Side-chain changes in a minibinder against a CENP-V/GFA domain protein

The target was a bacterial CENP-V/GFA domain-containing protein.

Target sequence: MLLEASCHCNAVSFSIESLHAYPFNYCYCSICRKTSGGGGYAINLSGDSSSLKVNGEKHITVYYAKIKNDETNQREVSSAGRHFCKECGSSLWLYDPRWPTLIHPFASVVNTELPVAPERTHLMLDSKASWVPLEMHSNDKTFPSFPDESIAQWHKRLKLETF

Starting binder sequence: QLLSPDDDPFTVMLAFQEAMDNGDSNEEFEEFMRERRAARARAGGSSDDSVDLATFLRRWIRRR

Structure prediction before any mutation:
């Protein structure tokens, strides 16, 4: 399924192919909460990096989160690049070069009509801000940290792959 | 102040997804996940396993 997306100011637009177009995966981690400016979470999709086409690349800036390594007690810079429009601040996609075949667009910037997820996964709930309501539908799953299946496994289990 | 008590959750999610999608090739990870599922079932889904899973995946990532 071809996903078409743009930042709010239209300085950046992009397209990407995805087998996993259902916006089901709600991340409440502190990085998502603080960088997305929305309702206290972010929804990441998954897409094929080789299919990425971008207009307005010069307007893109990348943020690498600074994190503490629990084993060494040292601060490290995440390898995950959070790509955003420097003109309007819209979060566009996540890319980690250690997984070069994958790009994870934020569902919020996708203009293509996305299908409705029949169930949702709420992860990193230990980092959820107290003022963010957790609105559960039937079949939703909740996790204090990480889930029990991948994005690909979720789509395959429900027979929802988007060709 | 950069306050991150854990690794970047996105990087950990990528490692988790790779391990899950290739899990048949790593018996240590499969056993860890089997024990995690059992512990969560006994606790009614309320078990806090975030430190254990993140610690395992960080060692997995760094070995790659």
């Amino acid at each position: 399924m071809l996903l078409e997306a743009s930042c709010h100011c239209n300085a950046v637009s992009f397209s990407i192919e995805s087998l996993h177009a259902y916006p089901f995966n709600y991340c409440y981690c502190s990085i998502c909460r603080k960088t997305s400016g929305g309702g206290g979470y972010a929804i990441n999709l998954s897409g094929d990096s080789s299919s990425l086409k971008v207009n307005g690349e010069k307007h893109i800036t990348v943020y690498y989160a600074k994190i503490k390594n629990d084993e060494t007690n040292q601060r490290e810079v995440s390898s995950a690049g959070r790509h955003f429009c420097k003109e309007c601040g819209s979060s566009l996609w996540l890319y980690d070069p250690r997984w070069p075949t994958l790009i994870h667009p934020f569902a919020s910037v996708v203009n293509t009509e996305l299908p409705v997820a029949p169930e949702r996964t709420h992860l990193m709930l230990d980092s959820k801000a107290s003022w963010v309501p957790l609105e559960m539908h039937s079949n939703d799953k909740t996790f204090p940290s990480f889930p029990d299946e991948s994005i690909a496994q979720w789509h395959k289990r429900l027979k929802l792959e988007t060709f | 102040q950069l306050l991150s008590p854990d690794d970047d959750p996105f990087t950990v999610m990528l490692a988790f997804q790779e391990a899950m999608d290739n899990g048949d090739s790593n018996e240590e990870f499969e056993e860890f996940m089997r024990e995690r599922r059992a512990a969560r079932a006994r606790a009614g889904g309320s078990s806090d396993d975030s430190v254990d899973l993140a610690t395992f995946l960080r060692r997995w990532i760094r070995r790659r």

All structures and binding outcomes described here were predicted by computer, and none was measured in a laboratory.

1. The first step, D6T/D8Q in the loop before the binder's helix 1, ranked better than the start and was carried forward. D6 had sat near another negative charge, target D70, whereas T6 lay against target D126 and hydrogen-bonded to S127. Q8 gave up the aspartate's salt bridge to target R82 and met target M124 and F146 instead. Binder D7 also gained hydrogen bonds to target S30. The loop had found different partners, but neither change could be credited alone.

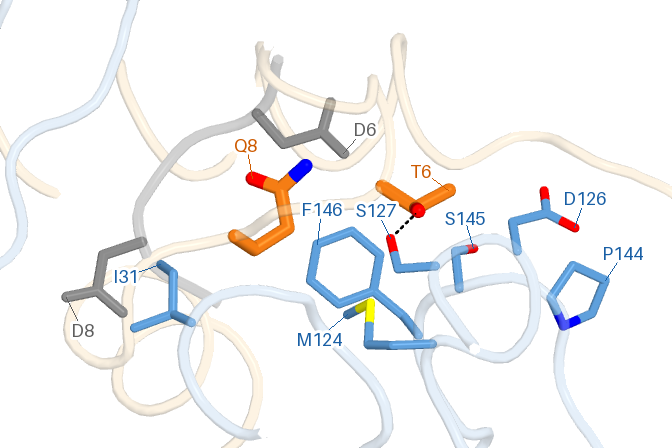
D6T and D8Q near target M124, D126, S127 and F146, with old side chains in gray, new ones in orange and target residues in blue. The close-ups each come from a single predicted structure, whose polar contacts are dashed; the description keeps to bonds found in a majority of the models.

2. T6G/N26Q ranked far worse than the best design so far and was dropped. Glycine, having no side chain, lost the threonine's hydrogen bond to target S127. In helix 2, the longer Q26 reached the backbone of target F146, but the binder sat differently, and its R36 and L53 lost contacts with that same residue. The repositioning may have cost more than the new bond supplied.

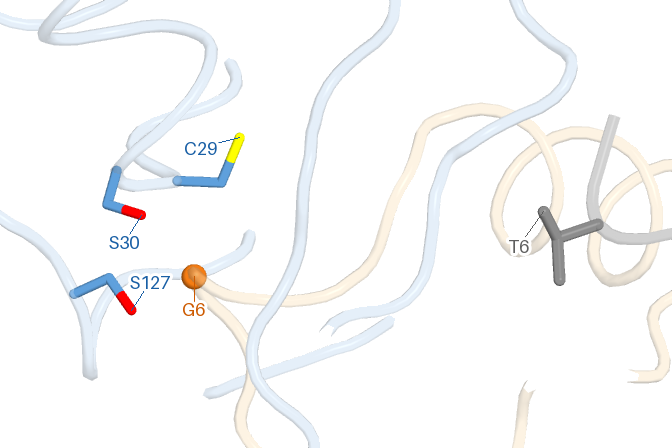
T6G beside target C29, S30 and S127, with the old binder overlaid on the new pose.

3. With T11E/R36Y/R59S, the design ranked far worse, and the changes were discarded. Binder T11 in helix 1 had hydrogen-bonded to target S79 and D96, and binder R36 in helix 2 to the backbone of target F146 and P147. R59, in helix 3, had no regular partner. The variant could not be placed reliably on the target, so repulsion between E11 and target D96 remained only one possible cause.

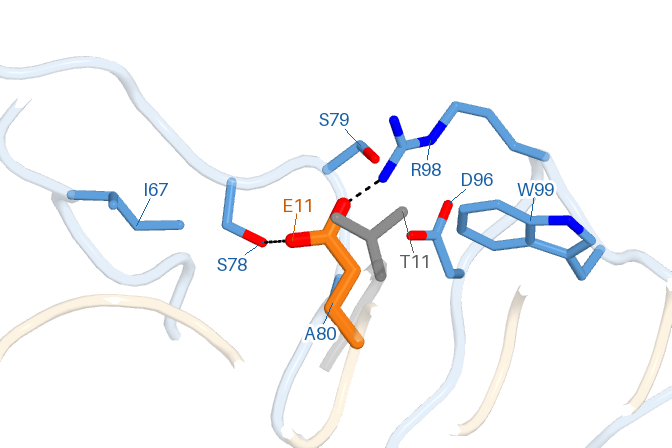
T11E with target S79, D96, R98 and W99.

4. T6G/A19M/N26Q ranked better and became the best design so far. G6 again gave up the threonine's contacts, and Q26 only grazed target F146 to D148. The binder settled into a new position, bringing its Q8, F16 and F29 against target I67, E149 and F146, respectively. Only A19M, in helix 1, separated this variant from step 2, so it made the difference in this setting. Yet neither alanine nor methionine held a lasting contact there, which suggested an indirect effect.

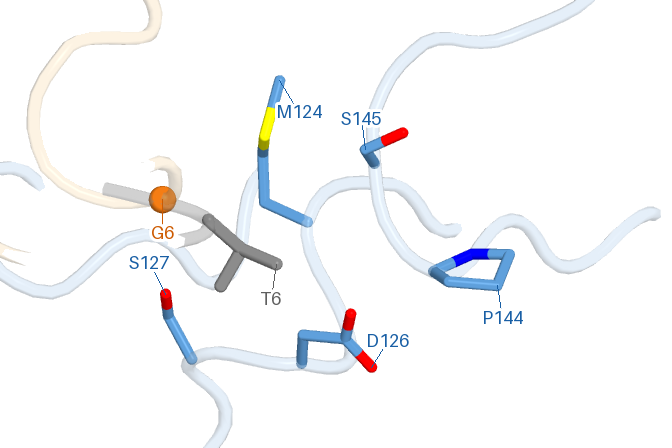
T6G with target M124, D126 and S127.

5. Q8D, restoring the starting residue in the first loop, ranked better and was kept. Q8 had simply rested against target I67. D8 retained that contact and added a hydrogen bond to target S78 and a salt bridge to R82, while binder S46 gained a hydrogen bond to target E76. Since this change came alone, the gain belonged to it, probably because a negative carboxylate complements arginine better than a neutral amide does.

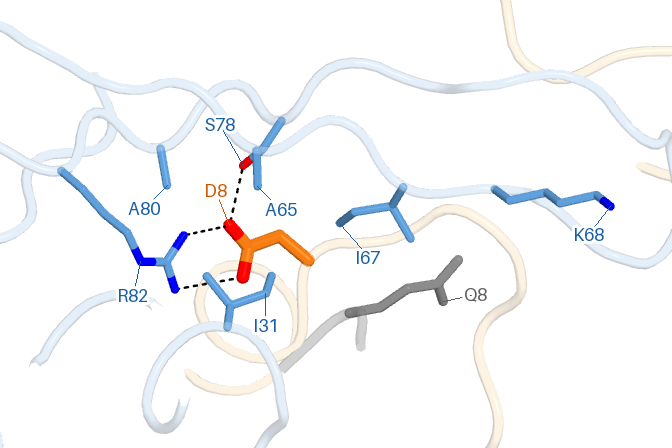
Q8D among target I67, S78 and R82.

6. The combination R37Y/D52Q/L53Y ranked far worse, leaving the step 5 design in place. Salt bridges from R37 in helix 2 to target E71, and from D52 in the following loop to target R98, both disappeared. L53 in helix 3 had only brushed target R98 and W99, and none of the replacements engaged the target consistently. Binder R40 and S46 also let go of target E76. This broad loss of polar contacts plausibly explained the drop.

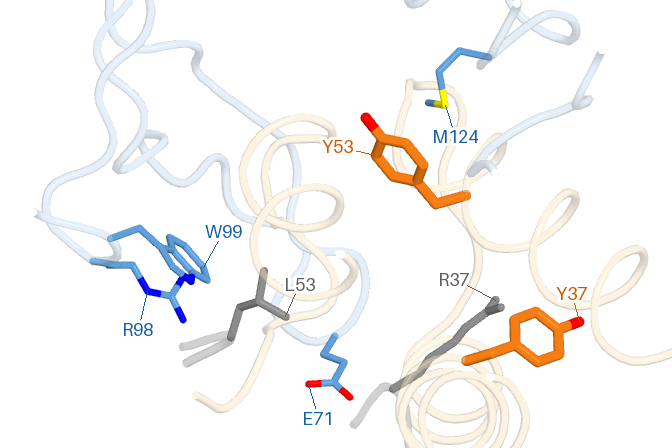
R37Y and L53Y with target E71, R98 and W99.

7. L14W/S46W/A54E ranked worse and was set aside. L14, in helix 1, had nestled against target D96 and W99. Tryptophan extended to target A80, L94 and Y95 and hydrogen-bonded to H104, but binder F10 lost its own contacts with A80 and H104, as though crowded out. Elsewhere, W46 traded target E76 for Q74, and E54 kept the alanine's contact with target R98 but not W99. Any of these could have contributed.

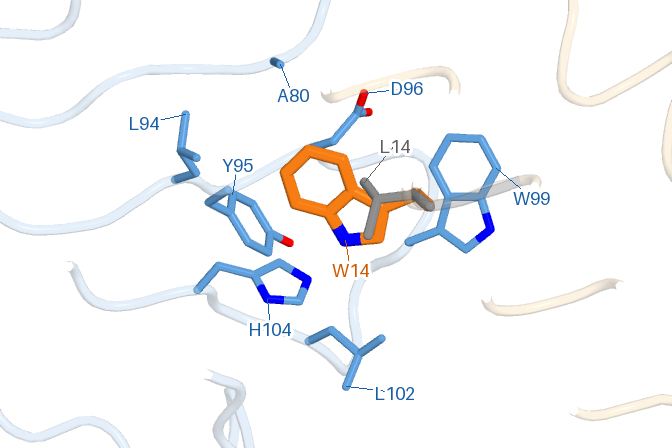
L14W among target A80, L94, D96, W99 and H104.

8. Changing helix 1 with T11I/Q17L/E18K gave a design that ranked far worse and was not kept. T11 had been only loosely in touch with the target, but Q17 had hydrogen-bonded to the backbone of target I151, and E18 to target W99. Leucine's side chain cannot make the first bond, and lysine reverses the charge at the second. No dependable model of the complex emerged, so these explanations stayed tentative.

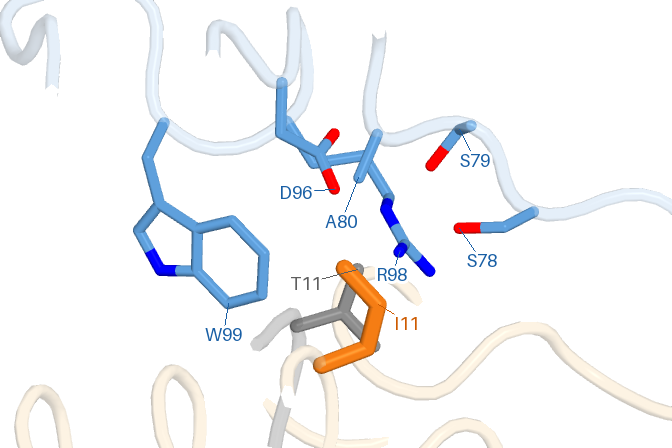
T11I with target S78, S79, D96 and W99.

9. L14I/D21Q/S46R ranked worse than the step 5 design, which stayed in use. Isoleucine, branching closer to the backbone than leucine, remained against target W99 but exchanged D96 for H104. Q21 preserved the aspartate's hydrogen bond from the end of helix 1 to target S150, while R46 lost the serine's bond to target E76. A poorer fit at position 14 was a reasonable suspect, though this step did not isolate it.

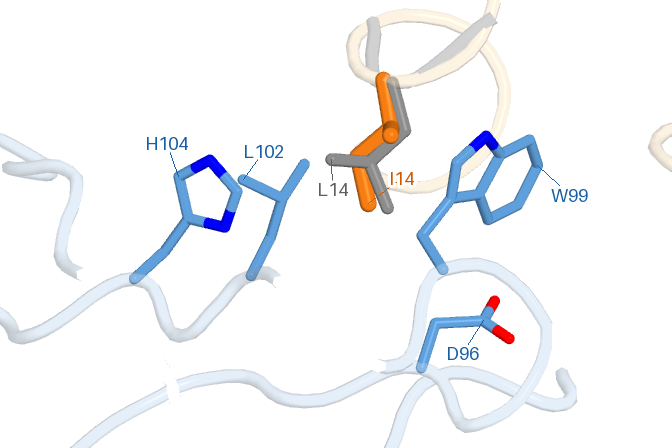
L14I beside target D96, W99 and H104.

10. S46K/D52N, both in the loop between helices 2 and 3, ranked about the same and was not adopted. K46 lost the hydrogen bond to target E76 and merely skimmed Q74. N52 still lay against target R98 but, being neutral, made no salt bridge. These loop interactions therefore looked dispensable, hinting that their loss was not the main trouble in steps 6, 7 and 9.

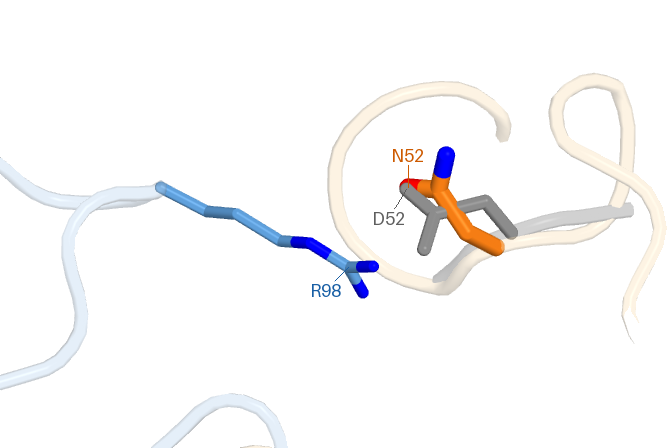
D52N next to target R98.

11. The variant F16W/R40P/R58M ranked far worse and was dropped. F16 in helix 1 had lain along target P147, D148 and E149, whereas W16 leaned on F146 and hydrogen-bonded to the P147 backbone. P40 lost a salt bridge to target E76, and M58 a hydrogen bond to the backbone of target R98. Proline may also have disturbed helix 2, since it lacks the backbone NH used in helical hydrogen bonding.

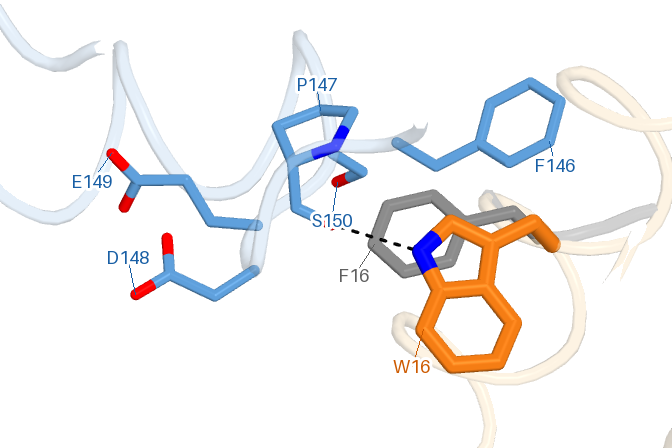
F16W along target F146, P147, D148 and E149.

12. On its own, L14Y ranked worse, so leucine stayed. Tyrosine kept the contacts with target D96 and W99, reached L102, and hydrogen-bonded to H104 and the backbone of L94 and D96. As with tryptophan, however, binder F10 moved off target A80 and H104, and binder M13 lost target P147. The repeated pattern suggested that a large ring here gains its contacts at its neighbours' expense.

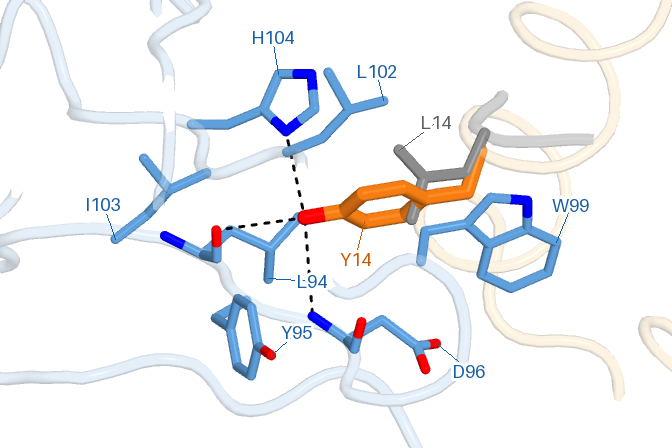
L14Y among target L94, D96, W99, L102 and H104.

13. F16K left the ranking about level and was not carried forward. In place of the ring's contact with target P147 to E149, lysine made a hydrogen bond to the P147 backbone. Binder M20 picked up target D148 and E149, although binder M13, L14 and Q17 gave up some packing. The gains and losses apparently balanced, and an aromatic ring did not seem essential beside this acidic loop.

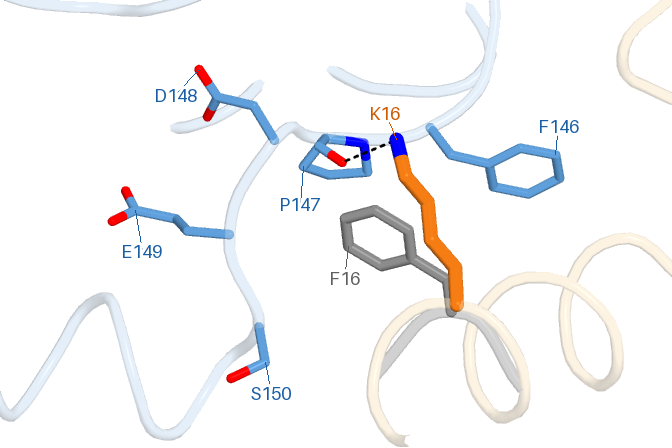
F16K beside target P147, D148 and E149.

14. G6S/F16W/Q17D ranked worse, and the best design so far stood. S6 settled against target N69, which glycine had only brushed, and W16 covered target P147 and D148 but not E149. D17 still touched target S150 but lost the glutamine's packing and backbone hydrogen bond with I151. Aspartate is shorter and has no side-chain amide to donate a bond, a plausible weakness, though the accompanying changes could have mattered too.

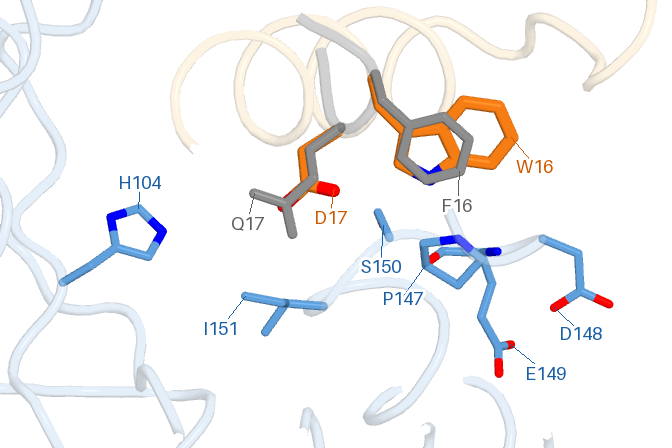
F16W and Q17D with target P147, D148, S150 and I151.

15. P5Q, in the first loop, ranked about the same, and proline was retained. Both residues hydrogen-bonded through their backbone to target N69 and lay against E71. Glutamine added a hydrogen bond to target E71 while losing the packing with N69. An exposed hydrogen bond competes with water, which may be why the exchange made little difference.

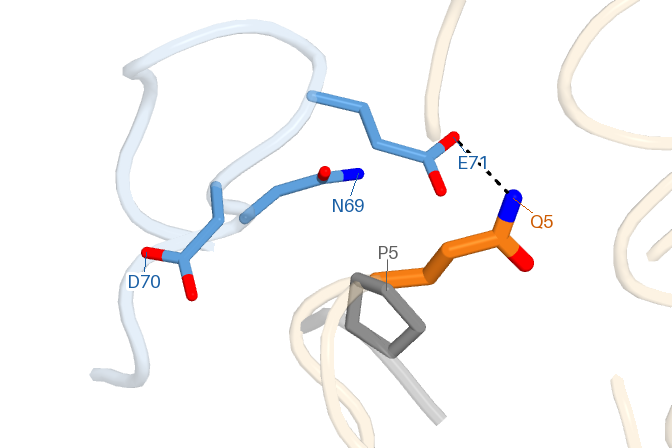
P5Q near target N69, D70 and E71.

16. With G6D/T11A/M19A, the ranking was essentially unchanged, and the changes were not taken up. D6 touched target N69 and hydrogen-bonded to the backbone of D70, perhaps offsetting the repulsion between the two aspartates. A11, like threonine, made only glancing contact around target D96 and W99, and position 19 stayed out of the interface. The methionine that mattered in step 4 was thus replaceable in this combination, for reasons the contacts did not reveal.

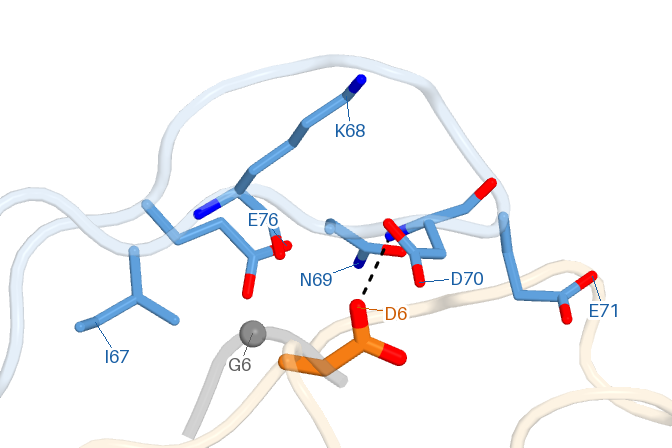
G6D near target N69, D70 and E71.

17. D21Y/A54Y ranked far worse and was rejected. Binder D21 had hydrogen-bonded to target S150, and A54 in helix 3 had fitted against target R98 and W99. With the tyrosines, the binder lay differently, placing Y21 at target S30 and K34, and Y54 at target D126 and S145. Hydrogen bonds from binder M20 to target Q153 and from binder R58 to target R98 vanished. One or both rings may have been too bulky for the earlier arrangement.

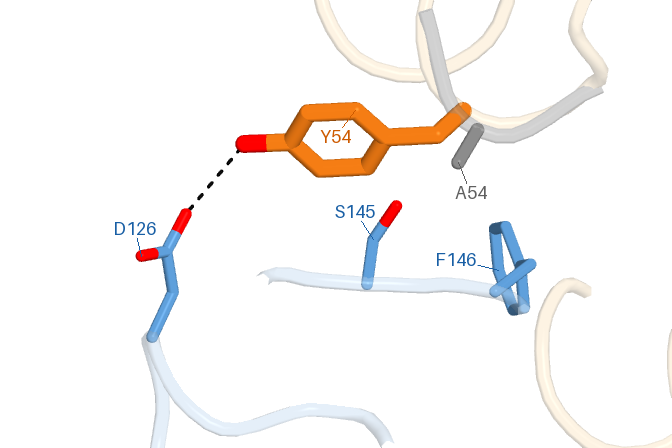
A54Y with target D126, S145 and F146, with the old binder overlaid on the new pose.

The best design overall was the one from step 5. It differed from the start by D6G/A19M/N26Q, ranked far better than the start, and had a confidently predicted interface.

Final binder sequence: QLLSPGDDPFTVMLAFQEMMDNGDSQEEFEEFMRERRAARARAGGSSDDSVDLATFLRRWIRRR

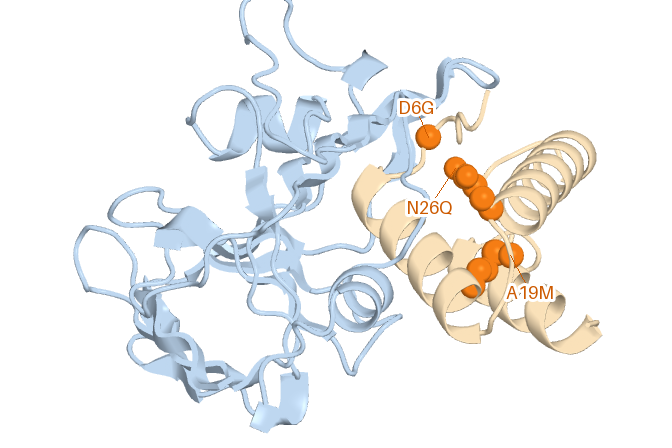
The whole final complex, with the target in pale blue, the binder in pale orange and the side chains that differ from the start as orange spheres.

Against this target, the predictions favored an interface carried by helix 1 and the loop before it. The clearest preferences were aspartate at binder position 8, paired with target S78 and R82, and leucine at 14, fitting against target D96 and W99. That leucine left room for binder F10 against target A80, L94 and H104. Binder V12, M13 and F29 covered target F146 with nonpolar side chains, although these positions, like F10, were never varied.

With less direct evidence, the predictions also favored keeping the hydrogen-bonding residues Q17, E18 and D21 opposite target I151, W99 and S150, arginines at 37 and 40 opposite target E71 and E76, and a small residue at 54. Positions 5, 46 and 52 accepted some polar replacements, position 16 accepted lysine, and the effects at 6 and 19 depended on the surrounding sequence.

The main thing to avoid, by these predictions, was a large aromatic side chain at 14, even one that added contacts. Combinations that stripped helix 1 of its hydrogen bonds, replaced the arginines of helix 2, or put bulky rings at 21 and 54 were also disfavored.